# Side-chain requirements of a minibinder against a fabid prefoldin

A proline set within a helix was the most distinctive residue of the site on this prefoldin from fabids. It lay in a largely aliphatic helical surface, with arginines near one end.

Target sequence: MLIRRCLRLLKFILSPCMQVQTQIRSKETDKKRAFLTMEELKQVPDDTNVYKSIGKTFVLEKKATLMNEQENKFKDSETSITALQSSKEYLEKQIAEVENNLRELLQQDPGLARQIMSMNV

The 67-residue minibinder met this surface mainly through helix 1, supported by helix 3.

Starting binder sequence: QSLETRNKTIGVNASLLLLLIRIYQGMSKDEAYARLDYLEEEARKAGDTFGLEEVEEIRRIVDAAPN

Here is the predicted structure of the unmutated complex.
């Protein structure tokens, strides 16, 4: 009973750590796309209207409006990456504390360690 | 789900796991109940329904303990 509670809680804690790293990578990609899109827009004359994709349709937008949107996407991505990195550091601290306490418990209780090692669940 | 909510949920669930370890190591019933009451409130604040279920299961373990 006690070990089953431990395993459930541990699984629930570890999964989000992987998710945060994936989210960081996704936001880094978003940031890169916004940067590259801004570089492409710089090649367009300032008074040019550019097609913007909205779902299955296209609408005309001013270059300046599209540039501002990409600048905002870039800044939002940077903000998200900073927040996700802080969350990752918090999660890593929580996991390290749990791992240290669990390691100490198993060192102090060889019977429990043998019980866990004999389980395949 | 917001980053703040996820951090709180993980913090609560990590604290529950640490509490469970300390109960196994011989934490008194009175201290265990006090910690469970605190973590139950924190789980409610975070919307951590998984944590609330685990609080109840751990409470049953403590109830059944000899001391």
């Amino acid at each position: 009973m006690l070990i089953r509670r431990c395993l459930r809680l541990l699984k629930f804690i570890l999964s989000p750590c992987m998710q945060v790293q994936t989210q960081i990578r996704s936001k880094e990609t978003d940031k890169k796309r916004a940067f590259l899109t801004m570089e492409e827009l710089k090649q367009v004359p300032d008074d040019t209207n550019v097609y913007k994709s909205i779902g299955k349709t296209f609408v005309l937008e001013k270059k300046a409006t599209l540039m501002n949107e990409q600048e905002n996407k870039f800044k939002d991505s940077e903000t998200s990456i900073t927040a996700l990195q802080s969350s990752k550091e918090y999660l890593e601290k929580q996991i390290a504390e749990v791992e240290n306490n669990l390691r100490e418990l198993l060192q102090q209780d060889p019977g429990l360690a043998r019980q866990i090692m004999s389980m395949n669940v | 789900q917001s980053l703040e909510t996820r951090n709180k949920t993980i913090g609560v669930n990590a604290s529950l796991l640490l509490l469970l370890i300390r109960i196994y190591q011989g934490m008194s019933k009175d201290e265990a109940y006090a910690r469970l009451d605190y973590l139950e409130e924190e789980a409610r604040k975070a919307g951590d329904t998984f944590g609330l279920e685990e609080v109840e299961e751990i409470r049953r373990i403590v109830d059944a303990a000899p001391n």

Each step introduced substitutions into the parent sequence, meaning the best binder up to that point. All structures and effects were computed rather than measured, by predicting each complex and comparing the interfaces.

1. Combining p.Phe50Trp and p.Glu57Asp in helix 3 greatly reduced predicted binding. Phe50 had rested against target Arg8 and Phe12, while Glu57 formed a salt bridge with target Arg5. The variant could not be placed reliably, so crowding by the larger ring and the shorter reach of aspartate remained only possible causes.

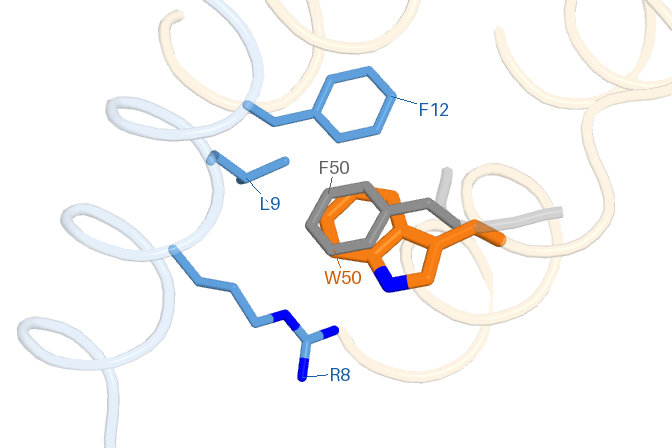
Binder p.Phe50Trp beside target Arg8, Leu9 and Phe12, with the old side chain gray, the new one orange and target residues blue. Each close-up shows one of several predicted models, with close polar atoms joined by dashes; the text counts only contacts that most of the models share.

2. With p.Ala14His in helix 1, the modelled interface deteriorated. The alanine methyl group had touched target Gln94, and no dependable binding mode emerged with histidine. An imidazole ring may have needed more room than this position offered.

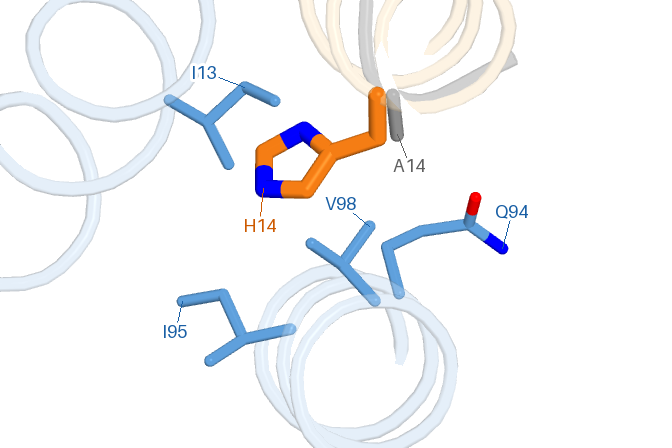
Binder p.Ala14His, laid onto the parent pose, near target Ile13, Gln94 and Val98.

3. Introduced alone, p.Phe50Trp reduced predicted binding. No trustworthy arrangement replaced the phenylalanine's packing against target Arg8 and Phe12, suggesting that the indole fitted poorly. The loss was smaller than in step 1, which implied that p.Glu57Asp had added a penalty there.

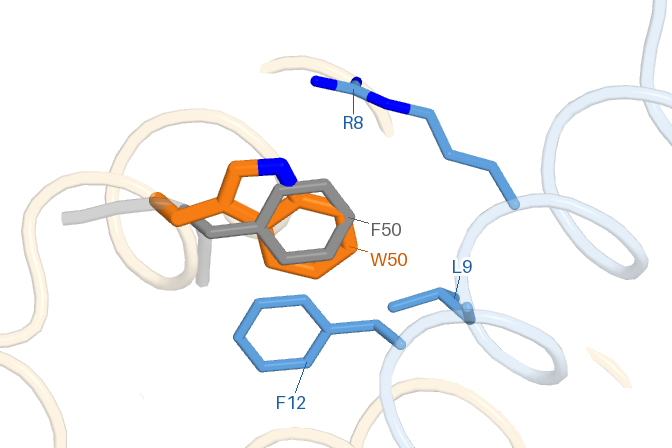
Binder p.Phe50Trp with target Arg8, Leu9 and Phe12.

4. The helix 1 pair p.Leu17Lys and p.Tyr24Ile made the modelled interface deteriorate sharply. Leu17 had nestled among target Cys6, Leu9, Leu10, Ile13 and Val98. Tyr24 had lain against target Leu2, Leu105 and Leu112 and hydrogen-bonded to Asp109. Burying a charge and removing the phenol were both plausible costs, but the uncertain model could not separate them.

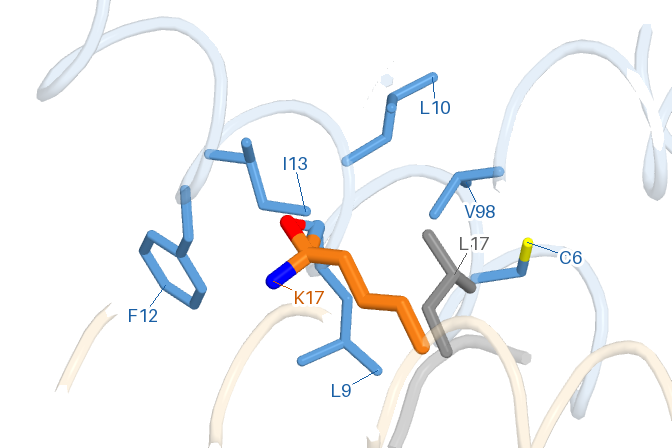
Binder p.Leu17Lys among target Cys6, Leu9, Leu10, Ile13 and Val98.

5. After p.Leu18Ala and p.Glu54Leu, predicted binding was much reduced. Leu18, in helix 1, had covered target Glu97, Val98 and Asn101, while Glu54, in helix 3, formed salt bridges with target Arg5 and Arg8. The variant had no well-defined placement, perhaps because it gave up packing and charge pairing together.

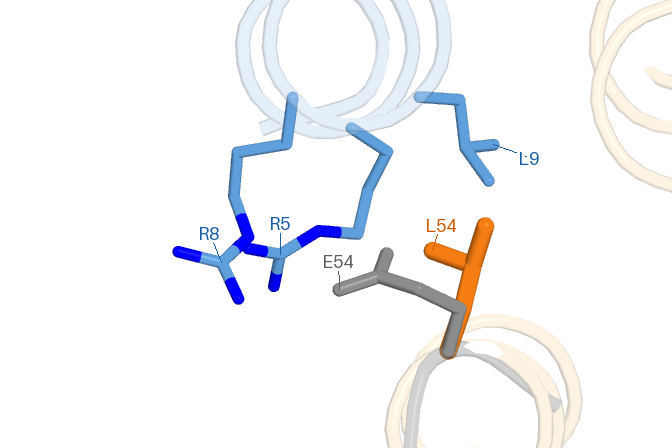
Binder p.Glu54Leu, superimposed on the parent pose, facing target Arg5, Arg8 and Leu9.

6. When p.Asn13His accompanied p.Phe50Gln, the modelled interface deteriorated severely. Binder Asn13, in helix 1, had met target Leu9 and Phe12, sharing the latter with binder Phe50. Altering both neighbours of that ring may have disturbed the local fit, although the new contacts could not be established.

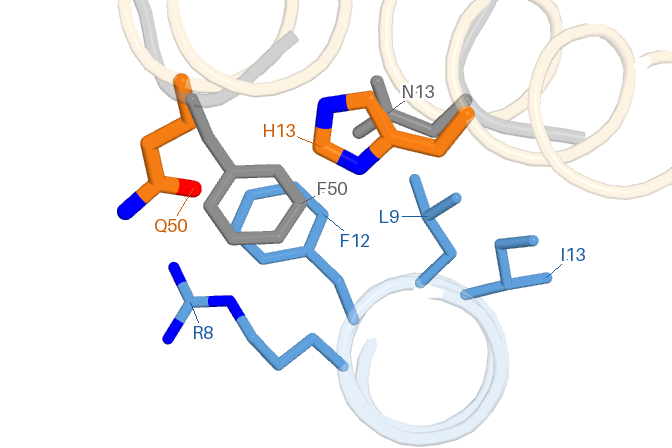
Binder p.Asn13His and p.Phe50Gln, laid onto the parent pose, near target Arg8, Leu9, Phe12 and Ile13.

7. Pairing p.Phe50Gln with p.Glu57Ile reduced predicted binding. Isoleucine could not retain the salt bridge to target Arg5, glutamine offered no ring to target Phe12, and the binder's position became uncertain. The decline was milder than in step 6, but neither step isolated the glutamine's effect.

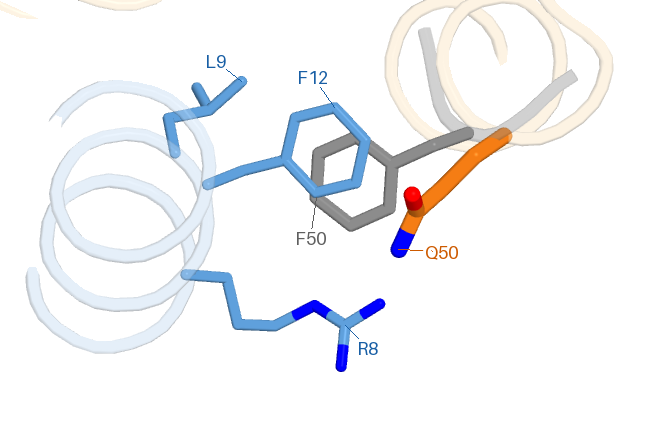
Binder p.Phe50Gln, overlaid on the parent pose, beside target Arg8, Leu9 and Phe12.

8. With p.Leu3Trp and p.Tyr24Phe, at opposite ends of helix 1, the modelled interface deteriorated. Leu3 had leaned on target Ala83 and Leu84, where tryptophan may have been too bulky. Phe24 kept a ring but lacked the hydroxyl that had bonded to target Asp109. Either could have contributed, and no reliable complex was obtained.

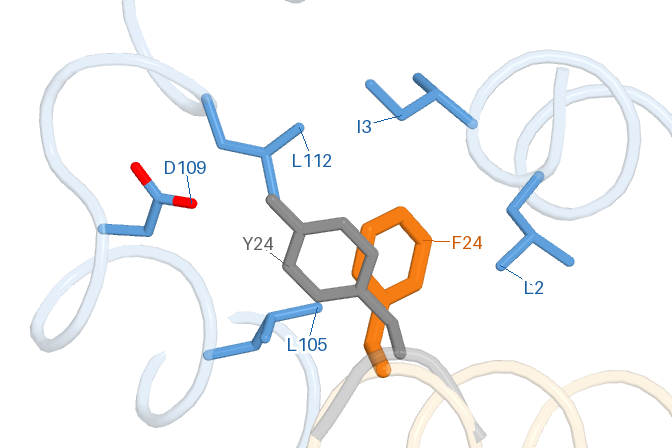
Binder p.Tyr24Phe near target Leu2, Leu105, Asp109 and Leu112.

9. On its own, p.Leu18Ala reduced predicted binding and left the docking unresolved. A methyl group probably could not replace leucine across target Glu97, Val98 and Asn101. The greater loss in step 5 suggested that replacing binder Glu54 had carried an additional cost.

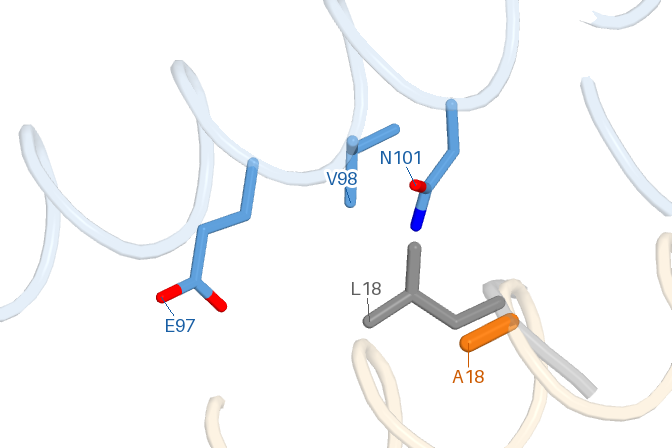
Binder p.Leu18Ala opposite target Glu97, Val98 and Asn101.

10. The helix 1 substitutions p.Gly11Val and p.Leu20Met left predicted binding essentially unchanged. Gly11 had only grazed target Tyr90 and Gln94, and Leu20 had contacted target Leu2, Arg5 and Cys6. The binder now sat differently, with Val11 against target Gln115, Ile116 and Met119, and Met20 against target Leu10, Lys11 and Leu14. The tie therefore said little about tolerance at the original site, and the parent sequence was retained.

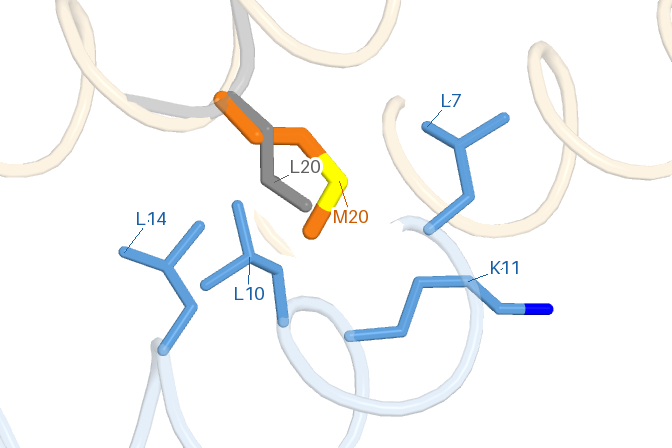
Binder p.Leu20Met, with the parent laid onto the new pose, near target Leu7, Leu10, Lys11 and Leu14.

11. Following p.Gly11Met and p.Leu17Tyr, the modelled interface deteriorated. Both added bulk, the first near target Tyr90 and Gln94, the second in the nonpolar patch around target Leu9 and Val98. Crowding was a reasonable inference, though no credible geometry was available to confirm it.

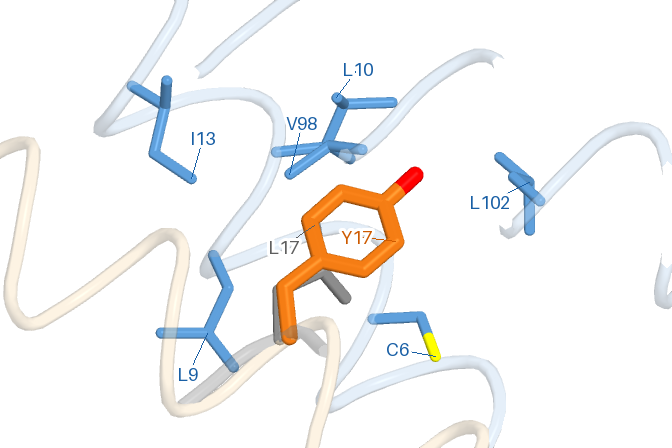
Binder p.Leu17Tyr, placed on the parent pose, among target Cys6, Leu9, Ile13 and Val98.

12. The substitution p.Ile10Val in helix 1 greatly improved predicted binding and entered the parent sequence. Valine kept the isoleucine's contacts with target Ile13, Pro16 and Leu91. Elsewhere, binder Arg6 reached target Val20, binder Ala14 exchanged target Gln94 for Ile13, and binder Ile61 lost target Met1. A smaller branched side chain may have let the helix settle better beside the proline, although these modest shifts did not fully explain so large a gain.

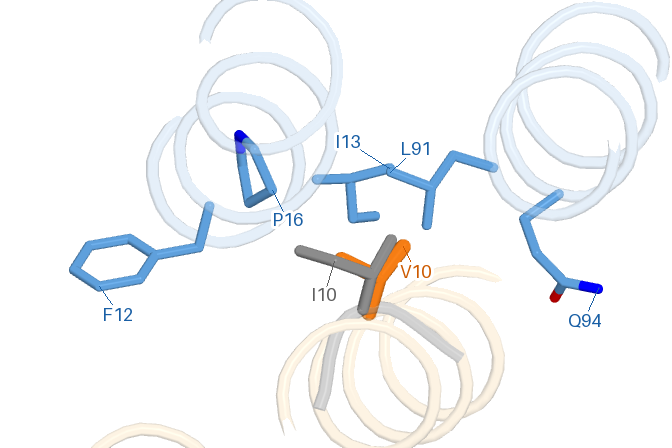
Binder p.Ile10Val beside target Ile13, Pro16, Leu91 and Gln94.

13. With p.Leu18Phe, the modelled interface deteriorated. The ring still met target Glu97, Val98 and Asn101, but binder Ala14 and Ile21 parted from target Ile13 and Leu102, respectively, and binder Arg22 lost its hydrogen bond to target Asn101. Together with step 9, this suggested a size preference, with alanine too small and phenylalanine large enough to displace its neighbours.

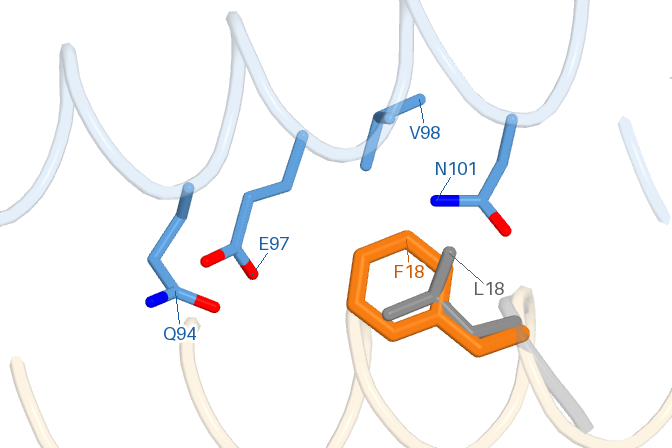
Binder p.Leu18Phe facing target Gln94, Glu97, Val98 and Asn101.

14. Together, p.Leu17Val and p.Phe50Glu improved the modelled interface, and both were carried forward. Val17 retained target Cys6, Leu9 and Val98 but released Leu10 and Ile13, while Glu50 made no persistent contact. Binder Ile61 gained target Leu2, whereas binder Ala14, Leu16 and Tyr24 lost some packing. These contacts did not account for the gain. A compact nonpolar residue at position 17, or added negative charge near the target's arginines, may have helped, but neither substitution was tested alone.

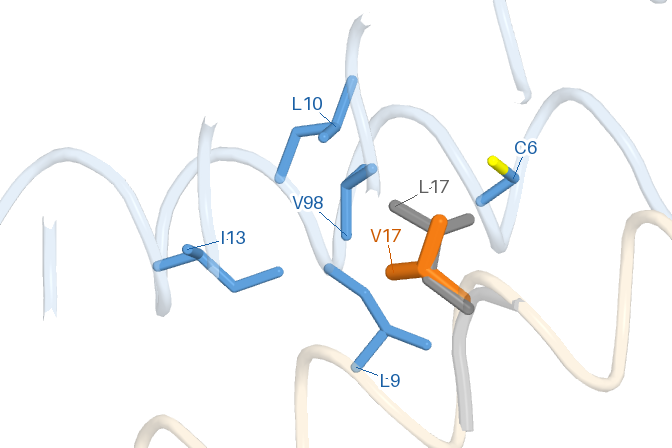
Binder p.Leu17Val among target Cys6, Leu9, Leu10, Ile13 and Val98.

15. Introducing p.Arg6Glu and p.Ile23Val into helix 1 reduced predicted binding. Arg6 had stretched along target Pro16 and Val20 and hydrogen-bonded to Gln23, whereas Glu6 reached only the proline. Val23 scarcely brushed target Leu2, against which isoleucine had packed. Binder Ala14 regained target Gln94, apparently without offsetting the lost reach of the shorter side chains.

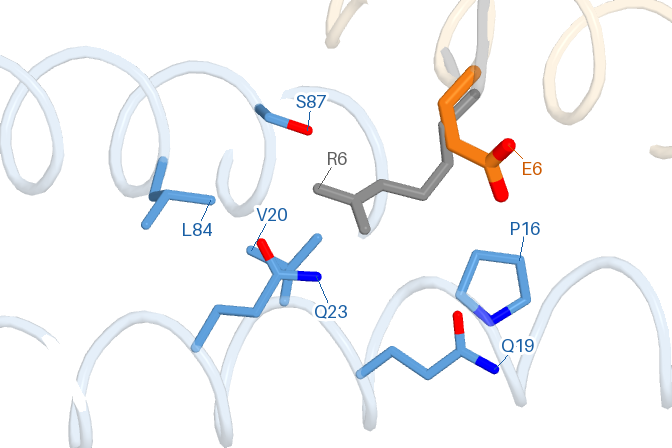
Binder p.Arg6Glu near target Pro16, Gln19, Val20 and Gln23.

16. With p.Ala14Ile and p.Ile61Ala, predicted binding was greatly reduced. Ala14 had lightly touched target Ile13, Gln94 and Val98, and Ile61, in helix 3, had rested on target Met1 and Leu2. The binder moved, bringing Ile14 against target Ile3, Leu102, Leu112 and Ile116, and Ala61 against target Leu14. As in step 2, bulk at binder position 14 may have obstructed the original fit, though truncating Ile61 could also have mattered.

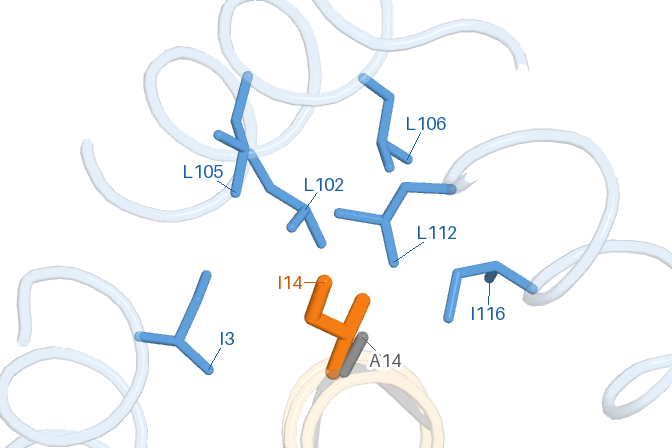
Binder p.Ala14Ile, with the parent laid onto the new pose, near target Ile3, Leu102, Leu112 and Ile116.

The best design was that of step 14, carrying p.Ile10Val, p.Leu17Val and p.Phe50Glu. Its interface was modelled with confidence, and its predicted binding was greatly improved over the start.

Final binder sequence: QSLETRNKTVGVNASLVLLLIRIYQGMSKDEAYARLDYLEEEARKAGDTEGLEEVEEIRRIVDAAPN

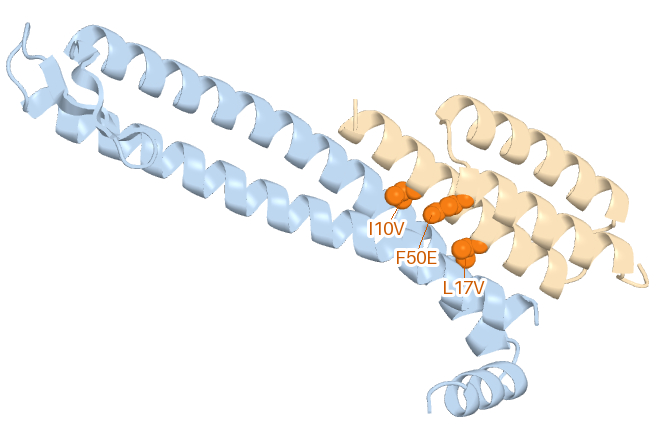
The final complex, with the target pale blue, the binder pale orange and side chains differing from the start as orange spheres.

Overall, the predictions favored a compact aliphatic face on binder helix 1. Its core comprised Val10 against target Ile13, Pro16 and Leu91, a small Ala14, Val17 against target Cys6, Leu9 and Val98, and a medium-sized Leu18 over target Glu97, Val98 and Asn101. Longer side chains flanked this core, with binder Arg6 and Tyr24 hydrogen-bonded to target Gln23 and Asp109, although each was varied only alongside another substitution.

On helix 3, the predictions favored glutamates at positions 54 and 57, opposite the target's Arg5 and Arg8 patch, and did not require an aromatic residue at position 50. They disfavored tryptophan at 50, added bulk at 14, and either alanine or phenylalanine at 18. On the weaker evidence of paired substitutions, they also argued against a charge or a large ring at 17, and against shortening or removing the acidic side chains that met the target's arginines.